The starting design is a nanobody that sits against a largely helical patch of its target, the glutamine synthetase and cystathionine beta-lyase binding protein from Bradyrhizobium (the sequence shown may be one domain of it).

Target sequence: MPTYISLINFTQKGAEAIKDGPNRLAAAKERFRAAGAELKAFYLVTGQYDAVSIVEAPNDEVVAKLVMGTAALGFVRTQTCRAFTEDDYKKMAASL

Starting design: EVQLVESGGGLVQAGGSLRLSCVASGIGASIDDIAWYRQPPGNERDWVATIFGIYTFYADSVKGRFTVSRDNAKNTLYLQMNSLEPEDTATYYCWDFFNDIWGQGTLVTVSS

The predicted pose of the binder on its target:
């Protein structure tokens, strides 16, 4: 199942309600599971982003809709990219 | 205000069938992204099936026995449950997971 990396920033609304963040994360995990996806990891980070998550999902359309629906709740904005495993990277490099 | 109302639960013998309904009402109500969950007696709520746009997803325990469908004119999602087993006994809920709205649930009891 394809892997995606999301770079996450809290919106103003998300920052004001930061104490509810763990509950929102639990709800997000359940939304992802219901859509045939899985939130594999979540890290609160420092720097230009507030969090990073790793998602596995069936395809780009499912991920895009999950990202849009999550953004519509108004607590986060994300940049999401398709990721390739280390093994995929090695295969791609060997075939150049 | 969006509301979800489940119906169609009841008592059925093992091997039987039921069709549950989930009716969405209120301004902005839709059935495009709805999940069915069930809560067996004394247990945690567990995922059953989802309609997600054009996609449908099923838990392994119900694949081939349960089917989701929708009637857009009635703003209603259906769960067709066939070949019911006693372990399917639960209160069934629908969940609009982007709006975080749950229905009240409908009880399904499967007797052996």
């Amino acid at each position: 199942m394809p892997t995606y990396i999301s770079l996450i920033n809290f919106t103003q609304k998300g920052a004001e309600a930061i104490k509810d963040g763990p509950n929102r994360l639990a709800a997000a995990k359940e939304r992802f599971r219901a859509a045939g996806a899985e939130l594999k990891a979540f890290y609160l980070v420092t720097g230009q982003y507030d969090a990073v998550s790793i998602v596995e999902a069936p395809n780009d359309e499912v991920v895009a809709k999950l990202v849009m629906g999550t953004a519509a709740l108004g607590f986060v904005r994300t940049q999401t990219c398709r990721a390739f495993t280390e093994d995929d990277y090695k295969k791609m490099a060997a075939s150049l | 205000e969006v509301q979800l109302v489940e119906s169609g639960g009841g008592l059925v013998q093992a091997g039987g069938s039921l069709r549950l309904s989930c009716v969405a009402s209120g301004i902005g109500a839709s059935i495009d992204d709805i999940a069915w969950y069930r809560q067996p007696p004394g247990n945690e709520r567990d995922w059953v099936a989802t309609i997600f746009g054009i996609y449908t997803f099923y838990a392994d325990s119900v694949k081939g026995r349960f089917t989701v469908s929708r009637d857009n004119a009635k703003n209603t999602l259906y769960l067709q449950m066939n070949s019911l087993e006693p372990e399917d006994t639960a209160t069934y809920y629908c969940w609009d997971f982007f709006n975080d709205i749950w229905g009240q649930g409908t009880l399904v009891t499967v007797s052996s």

Numbering runs sequentially along each chain, without an antibody numbering scheme. All structures and binding effects here come from computation rather than measurement.

The binder's CDR2 reaches across two target helices. Its Thr50 hydrogen-bonds to the backbone of target Ala34, while Phe52, Tyr55 and Phe57 lie against the target's Ala35, Gly36, Pro58, Glu61, Val62, Lys65 and Leu66. In CDR3, Trp95, Phe97 and Phe98 gather around target Arg31. The binder's Asp33 (CDR1) and Asp46 (framework) form salt bridges with the target's Lys65 and Arg33, respectively. Also in the framework, Tyr37 hydrogen-bonds to target Glu30, and Trp47 rests against target Ala34.

Each step makes one swap in the running best, which at first is the starting design.

## Step 1: Position 53

What happens when G53I puts a branched side chain on a CDR2 glycine?

Result: The swap is predicted to impair binding. Gly53 only grazes the target's Lys65, and with isoleucine the binder finds no reliable placement. So faint a contact does not explain the loss, but the loop may need glycine's flexibility or lack room for a side chain. Gly53 stays.

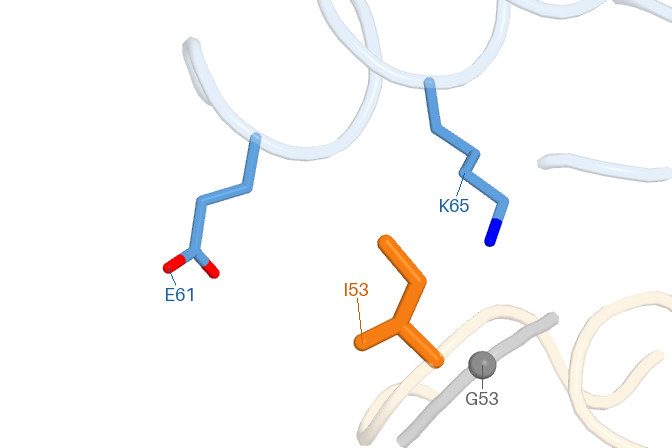
G53I is shown near target Glu61 and Lys65, with the old side chain gray, the new one orange and target residues blue. Throughout, dashed lines are the polar contacts of just the one model drawn; only those that persist from model to model count as bonds in the text.

## Step 2: Position 54

How does I54Y, an aromatic ring at the next CDR2 position, affect the design?

Result: Predicted binding is essentially unchanged. Ile54 just brushes the target's Glu61, and tyrosine makes no lasting contact, although the neighboring Tyr55 gains a hydrogen bond to target Asn59. Position 54 appears to lie at the margin of the interface. The swap is not kept.

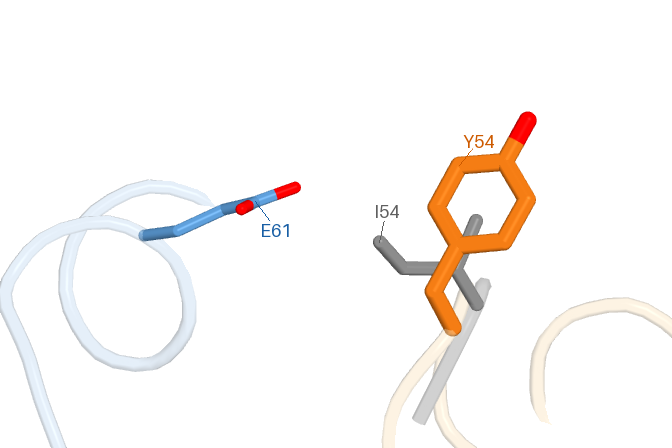
I54Y is shown with target Glu61.

## Step 3: Position 50

T50V replaces a CDR2 hydroxyl with a methyl group. What follows?

Result: This is predicted to impair binding severely. Thr50 touches the target's Ala34 and hydrogen-bonds to its backbone, whereas the valine variant has no convincing bound arrangement. Valine is nearly the same shape as threonine but cannot make that bond, which points to the hydroxyl as the important feature. Thr50 is retained.

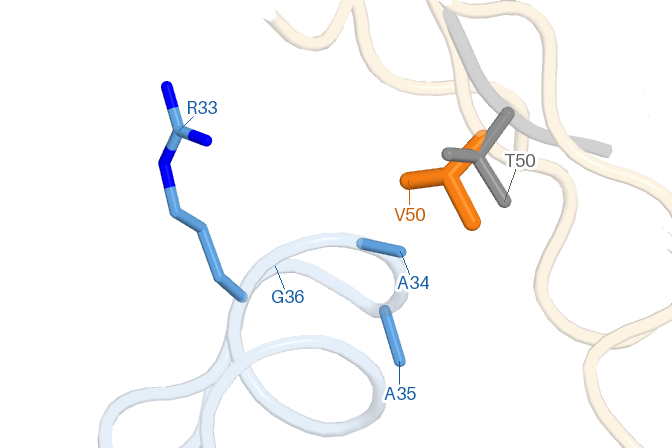
T50V is overlaid on the earlier design's pose, beside target Arg33, Ala34, Ala35 and Gly36.

## Step 4: Position 55

What does Y55R do by trading a CDR2 ring for a positive charge?

Result: Arginine is predicted to impair binding. Tyr55 hydrogen-bonds to the target's Glu61 and lies against both Glu61 and Val62. Arginine could in principle pair with the glutamate, yet the variant cannot be placed with confidence. A flexible, charged chain probably cannot stand in for a rigid ring that holds a hydroxyl in position. The running best keeps Tyr55.

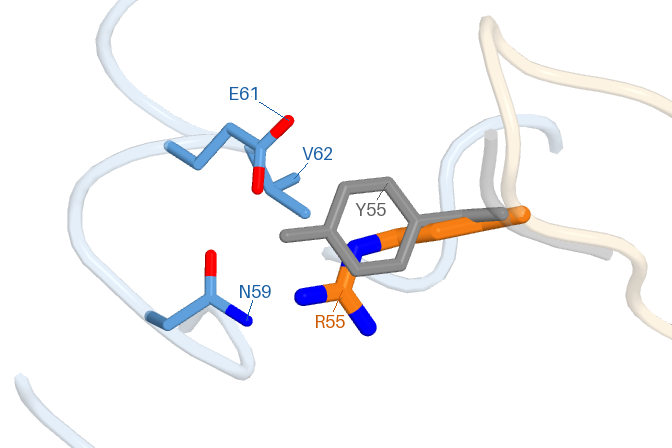
Y55R is shown with target Asn59, Glu61 and Val62.

## Step 5: Position 95

W95F gives CDR3 a smaller aromatic side chain. How does it fare?

Result: The smaller ring is predicted to impair binding sharply. Trp95 lies against the target's Glu30 and Arg31, and with phenylalanine no dependable complex emerges. Both of those charged residues have nonpolar stems, which the broad indole ring likely covers better. Tryptophan may also help shape CDR3. The swap is dropped.

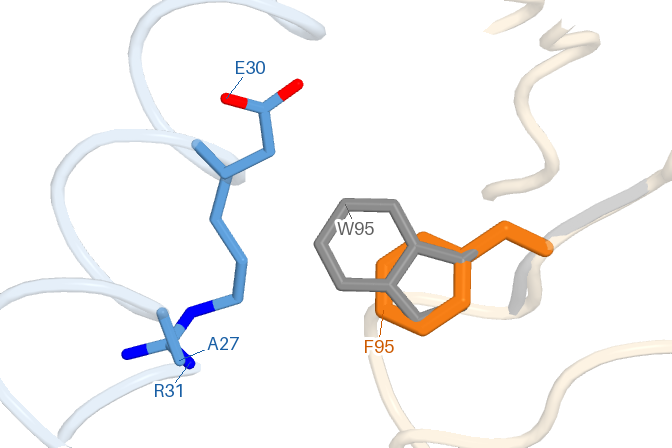
W95F is overlaid on the earlier design's pose, with target Ala27, Glu30 and Arg31.

## Step 6: Position 50

What is the effect of T50S, which removes a methyl group in CDR2?

Result: Serine is predicted to improve binding. Like threonine, it touches the target's Ala34 and hydrogen-bonds to its backbone, so the contacts alone do not explain the gain. Together with the valine result, this suggests that the hydroxyl is useful while the methyl slightly crowds the site. T50S is carried forward in the new running best.

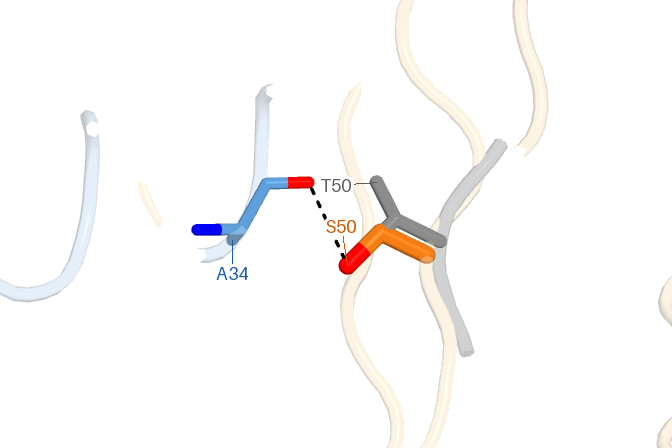
T50S is shown next to target Ala34.

## Step 7: Position 52

F52A strips a ring from CDR2. How does binding respond?

Result: Losing the ring is predicted to impair binding. Phe52 spans the target's Ala35, Val62, Lys65 and Leu66, while alanine reaches only Ala35. Elsewhere, the binder's Asp46 loses its salt bridge to target Arg33, Trp47 leaves target Ala34, and Tyr55 trades target Val62 for Asn59. The binder's Trp95 and Phe97 pick up target Ala34 and Ala35, respectively, but this apparently cannot make up for emptying a mostly nonpolar space between the helices. Phe52 remains.

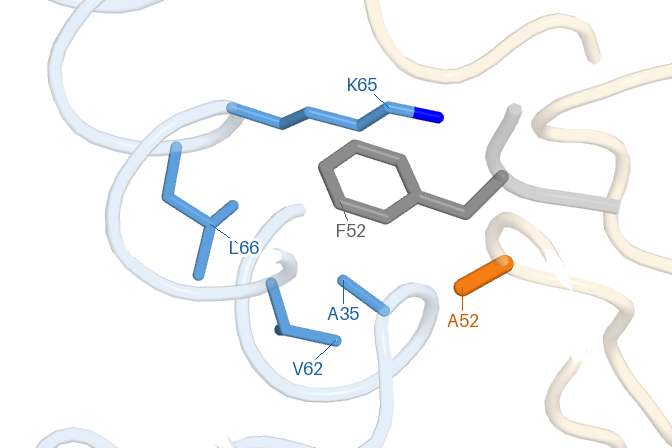
F52A is shown among target Ala35, Val62, Lys65 and Leu66.

## Step 8: Position 98

What comes of F98D, which puts a small acidic residue in CDR3?

Result: The swap is predicted to leave binding about the same. Phe98 touches the target's Arg31, Leu66 and Gly69, whereas aspartate holds no steady contact, even with the arginine. The binder's Phe97 gains target Ala35, while Ser50 and Trp95 lose their close packing with target Ala34 and Glu30, respectively. These changes do not explain the tolerance, though the phenyl ring may simply contribute little. Aspartate is not adopted.

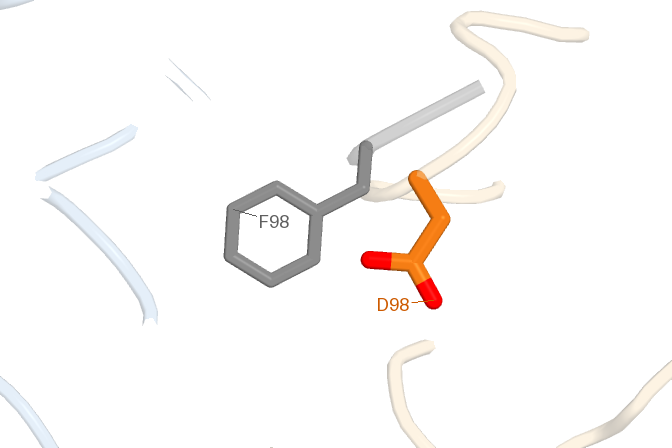
F98D is shown with the old binder laid onto the new pose and no target residue close enough to draw.

## Step 9: Position 97

F97Y adds a hydroxyl to a CDR3 ring. What is the outcome?

Result: The addition is predicted to impair binding. Both rings lie against the target's Arg31 and Ala34, so the contacts give no clear reason. The hydroxyl gains no hydrogen bond to the target and may bring unwanted length and polarity to a snug spot. The running best is unchanged.

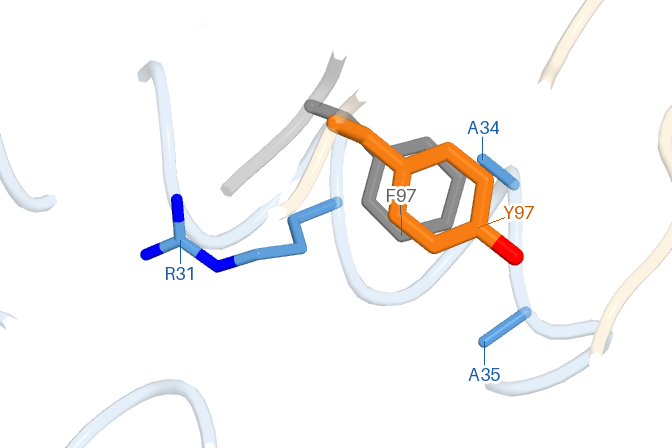
F97Y is shown with target Arg31, Ala34 and Ala35.

## Step 10: Position 98

How does the design respond when F98W enlarges a CDR3 ring?

Result: Tryptophan is predicted to improve binding. It meets the same target residues as phenylalanine, Arg31, Leu66 and Gly69. The binder's Phe97 gains target Ala35, while Ser50 and Trp95 loosen their packing with target Ala34 and Glu30. Those shifts also came with aspartate, so they are unlikely to explain the gain. More plausibly, the wider ring covers enough surface to add what phenylalanine could not, helped by the flat patch a glycine offers. F98W joins T50S in the running best.

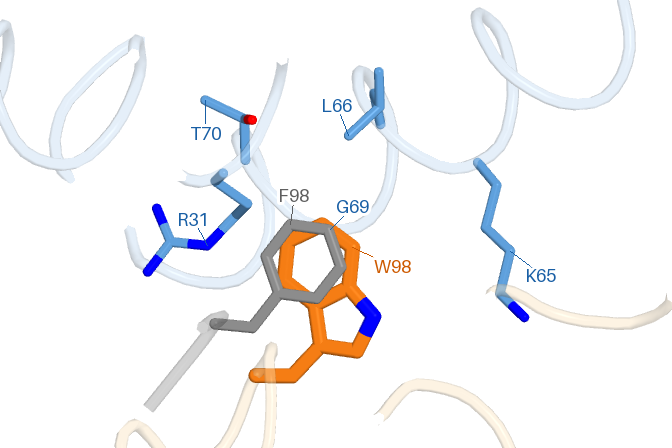
F98W is shown with target Arg31, Lys65, Leu66, Gly69 and Thr70.

## Step 11: Position 57

What happens when F57E replaces a CDR2 ring with a negative charge?

Result: Glutamate is predicted to impair binding greatly. Phe57 covers the target's Ala35, Gly36 and Pro58, and glutamate keeps only Gly36. The binder's Ser50 regains its packing with target Ala34, but Asp46 loses its salt bridge to target Arg33. Alanine, glycine and proline offer a good surface for a ring and no countercharge for a carboxylate, which likely accounts for the loss. Phe57 stays.

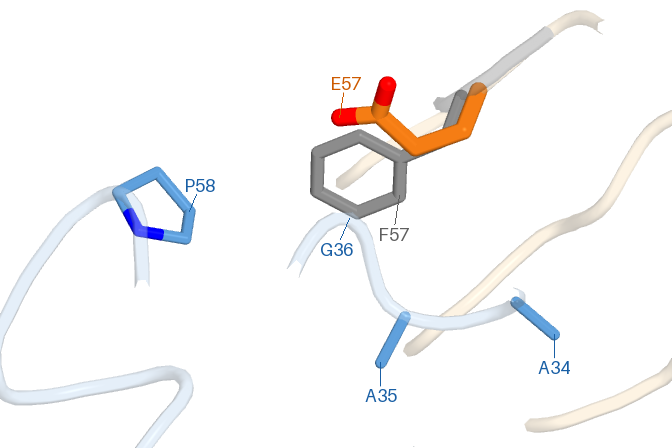
F57E is shown beside target Ala34, Ala35, Gly36 and Pro58.

## Step 12: Position 52

F52Q places a polar amide in CDR2. How does it compare?

Result: This swap is predicted to impair binding by a wide margin. Phenylalanine nestles among the target's Ala35, Val62, Lys65 and Leu66, but with glutamine the binding mode becomes uncertain. Alanine cost less, which suggests that putting a polar group in this greasy space adds a penalty beyond losing the ring. Glutamine is discarded.

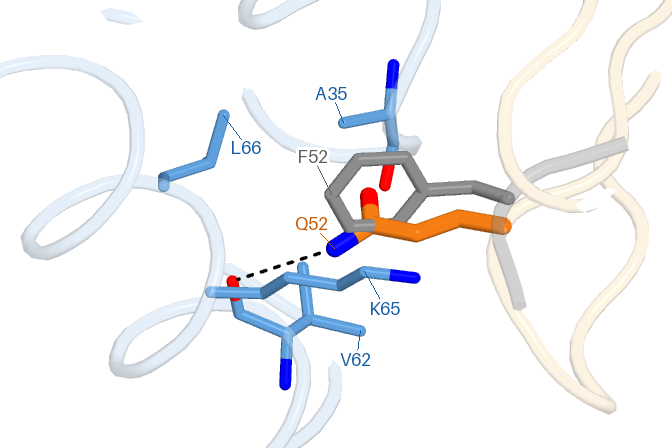
F52Q is shown among target Ala35, Val62, Lys65 and Leu66.

## Step 13: Position 97

What does F97L, an aromatic-to-aliphatic swap in CDR3, do?

Result: Leucine is predicted to improve binding. In the running best, Phe97 touches the target's Arg31, Ala34 and Ala35, and its backbone hydrogen-bonds to Arg31. Leucine keeps all of this except the Ala35 contact. Meanwhile the binder's Ser50 and Trp95 settle back against target Ala34 and Glu30. Since the larger tyrosine did worse, a compact nonpolar side chain seems to fit best, perhaps by letting its neighbors sit closer. The running best now carries T50S/F97L/F98W.

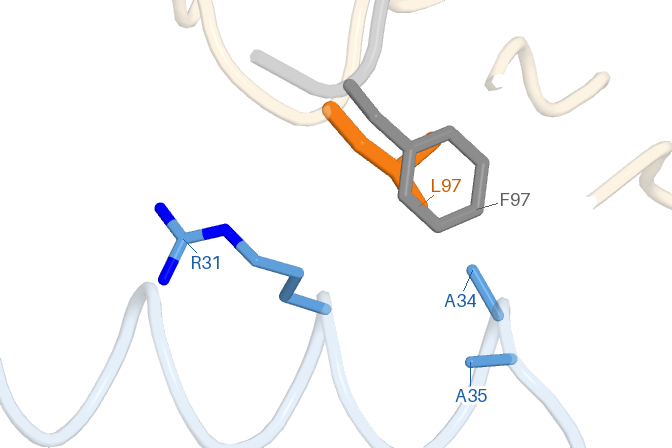
F97L is shown with target Arg31, Ala34 and Ala35.

## Step 14: Position 54

What changes when I54T makes this CDR2 residue smaller and more polar?

Result: No real change in binding is predicted. Isoleucine's glancing contact with the target's Glu61 disappears, and threonine makes no stable one of its own. As with tyrosine, the side chain here seems to matter little. Ile54 is left in place.

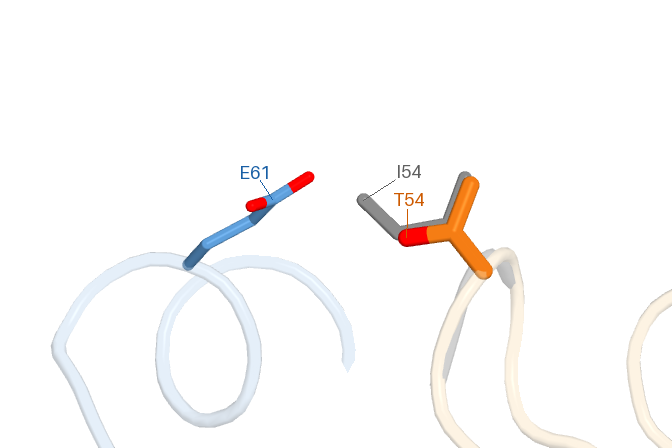
I54T is shown with target Glu61.

## Step 15: Position 52

F52Y adds a hydroxyl to a CDR2 ring. What is its effect?

Result: Tyrosine is predicted to impair binding. It preserves phenylalanine's contacts with the target's Ala35, Val62, Lys65 and Leu66, and even adds a hydrogen bond to the Leu66 backbone, so the contacts do not account for the loss. Taking the hydroxyl out of water and fitting it here may cost more than the bond returns. Phe52 is kept.

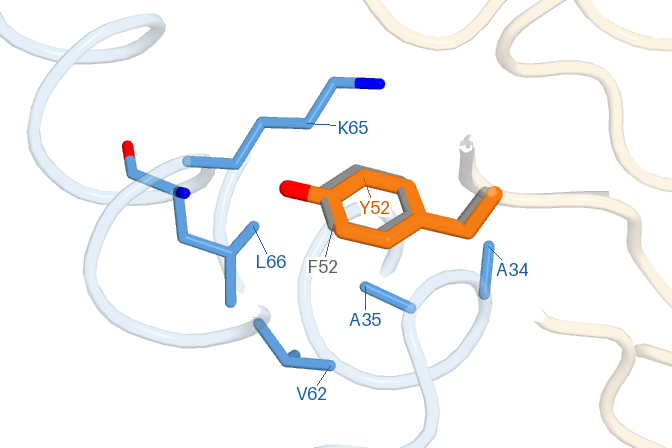
F52Y is shown with target Ala34, Ala35, Val62, Lys65 and Leu66.

## Step 16: Position 99

How does N99R, a long positive side chain in CDR3, fare?

Result: Binding is predicted to stay much as it was. Neither asparagine nor arginine keeps in contact with the target, so the added charge presumably faces solvent. The swap is not carried forward.

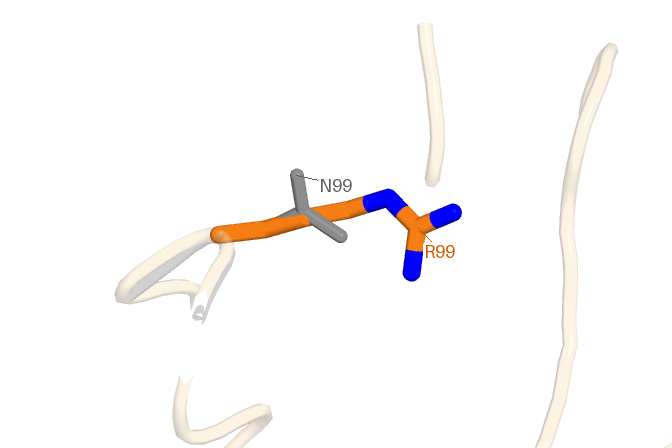
N99R is shown with no target residue near enough to draw.

## Step 17: Position 55

What follows when Y55F removes a hydroxyl from CDR2?

Result: The removal is predicted to impair binding heavily. Tyr55 hydrogen-bonds to the target's Glu61 and rests against Glu61 and Val62. With phenylalanine the binder shifts, and the ring meets target Lys65 and Met68 instead. The binder's Trp47 gains a hydrogen bond to the target's Ala34 backbone and contacts with Ala35 and Gly36. However, the salt bridges from binder Asp33 and Asp46 are lost, as is the hydrogen bond from binder Tyr37 to target Glu30. Given the arginine result too, ring and hydroxyl together appear to hold the binder in register. Tyr55 stays.

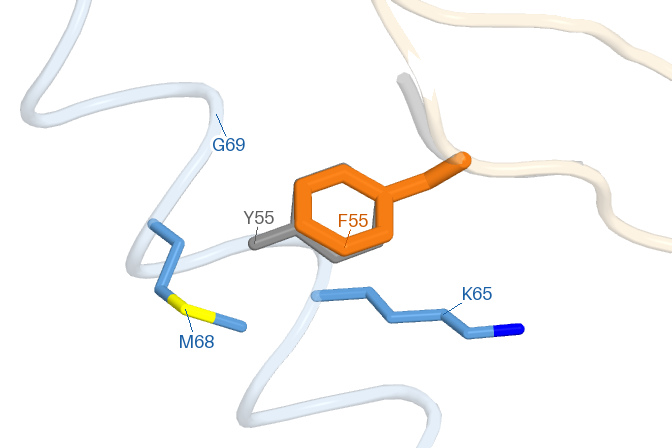
Y55F is shown with the old binder laid onto the new pose, beside target Lys65, Met68 and Gly69.

## Step 18: Position 50

S50Y moves a CDR2 hydroxyl to the end of a large ring. What does that do?

Result: The swap is predicted to impair binding severely. Ser50 sits against the target's Ala34 and hydrogen-bonds to its backbone, while the tyrosine variant has no trustworthy placement. The ring probably crowds the site and carries the hydroxyl too far out to make that bond. Ser50 remains.

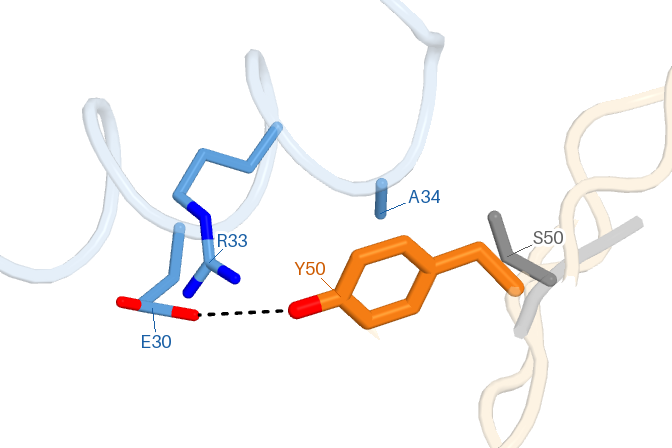
S50Y is shown with target Glu30, Arg33 and Ala34.

## The resulting design

The best design overall carries T50S/F97L/F98W. It is predicted to bind far better than the starting design, with moderate confidence in the modelled interface.

Final design: EVQLVESGGGLVQAGGSLRLSCVASGIGASIDDIAWYRQPPGNERDWVASIFGIYTFYADSVKGRFTVSRDNAKNTLYLQMNSLEPEDTATYYCWDLWNDIWGQGTLVTVSS

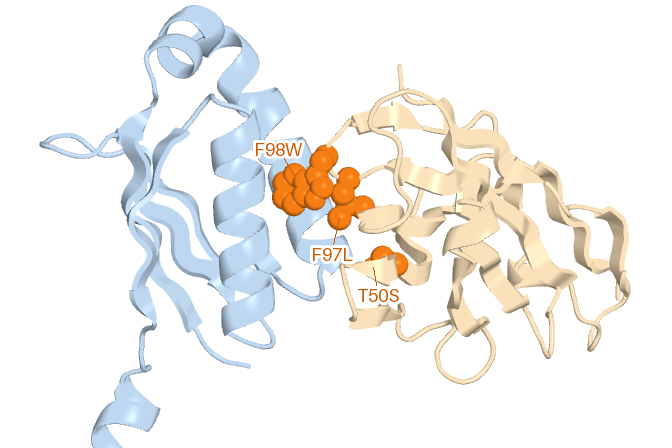
The whole final complex is shown with the target pale blue, the binder pale orange and the side chains that differ from the start as orange spheres.

## What this target wants

In CDR2, the predictions favor a small hydroxyl-bearing residue at position 50, preferably serine, to reach the backbone of target Ala34. They favor phenylalanine at 52 between the target's helices, tyrosine at 55 against target Glu61 and Val62, and phenylalanine at 57 over target Ala35, Gly36 and Pro58. In CDR3, they favor tryptophans at 95 and 98 and a compact leucine at 97, all around target Arg31.

The binder's Asp33, Tyr37, Asp46 and Trp47 also contact the target in the final model, but were never varied. Binder positions 54 and 99 appear tolerant, with nothing gained from the swaps tried.

The predictions argue against bulk at binder position 53, a large ring at 50, a smaller ring at 95, and charge at 55 or 57. They also disfavor alanine or glutamine at 52, removing the hydroxyl at 50 or 55, and adding one at 52 or 97.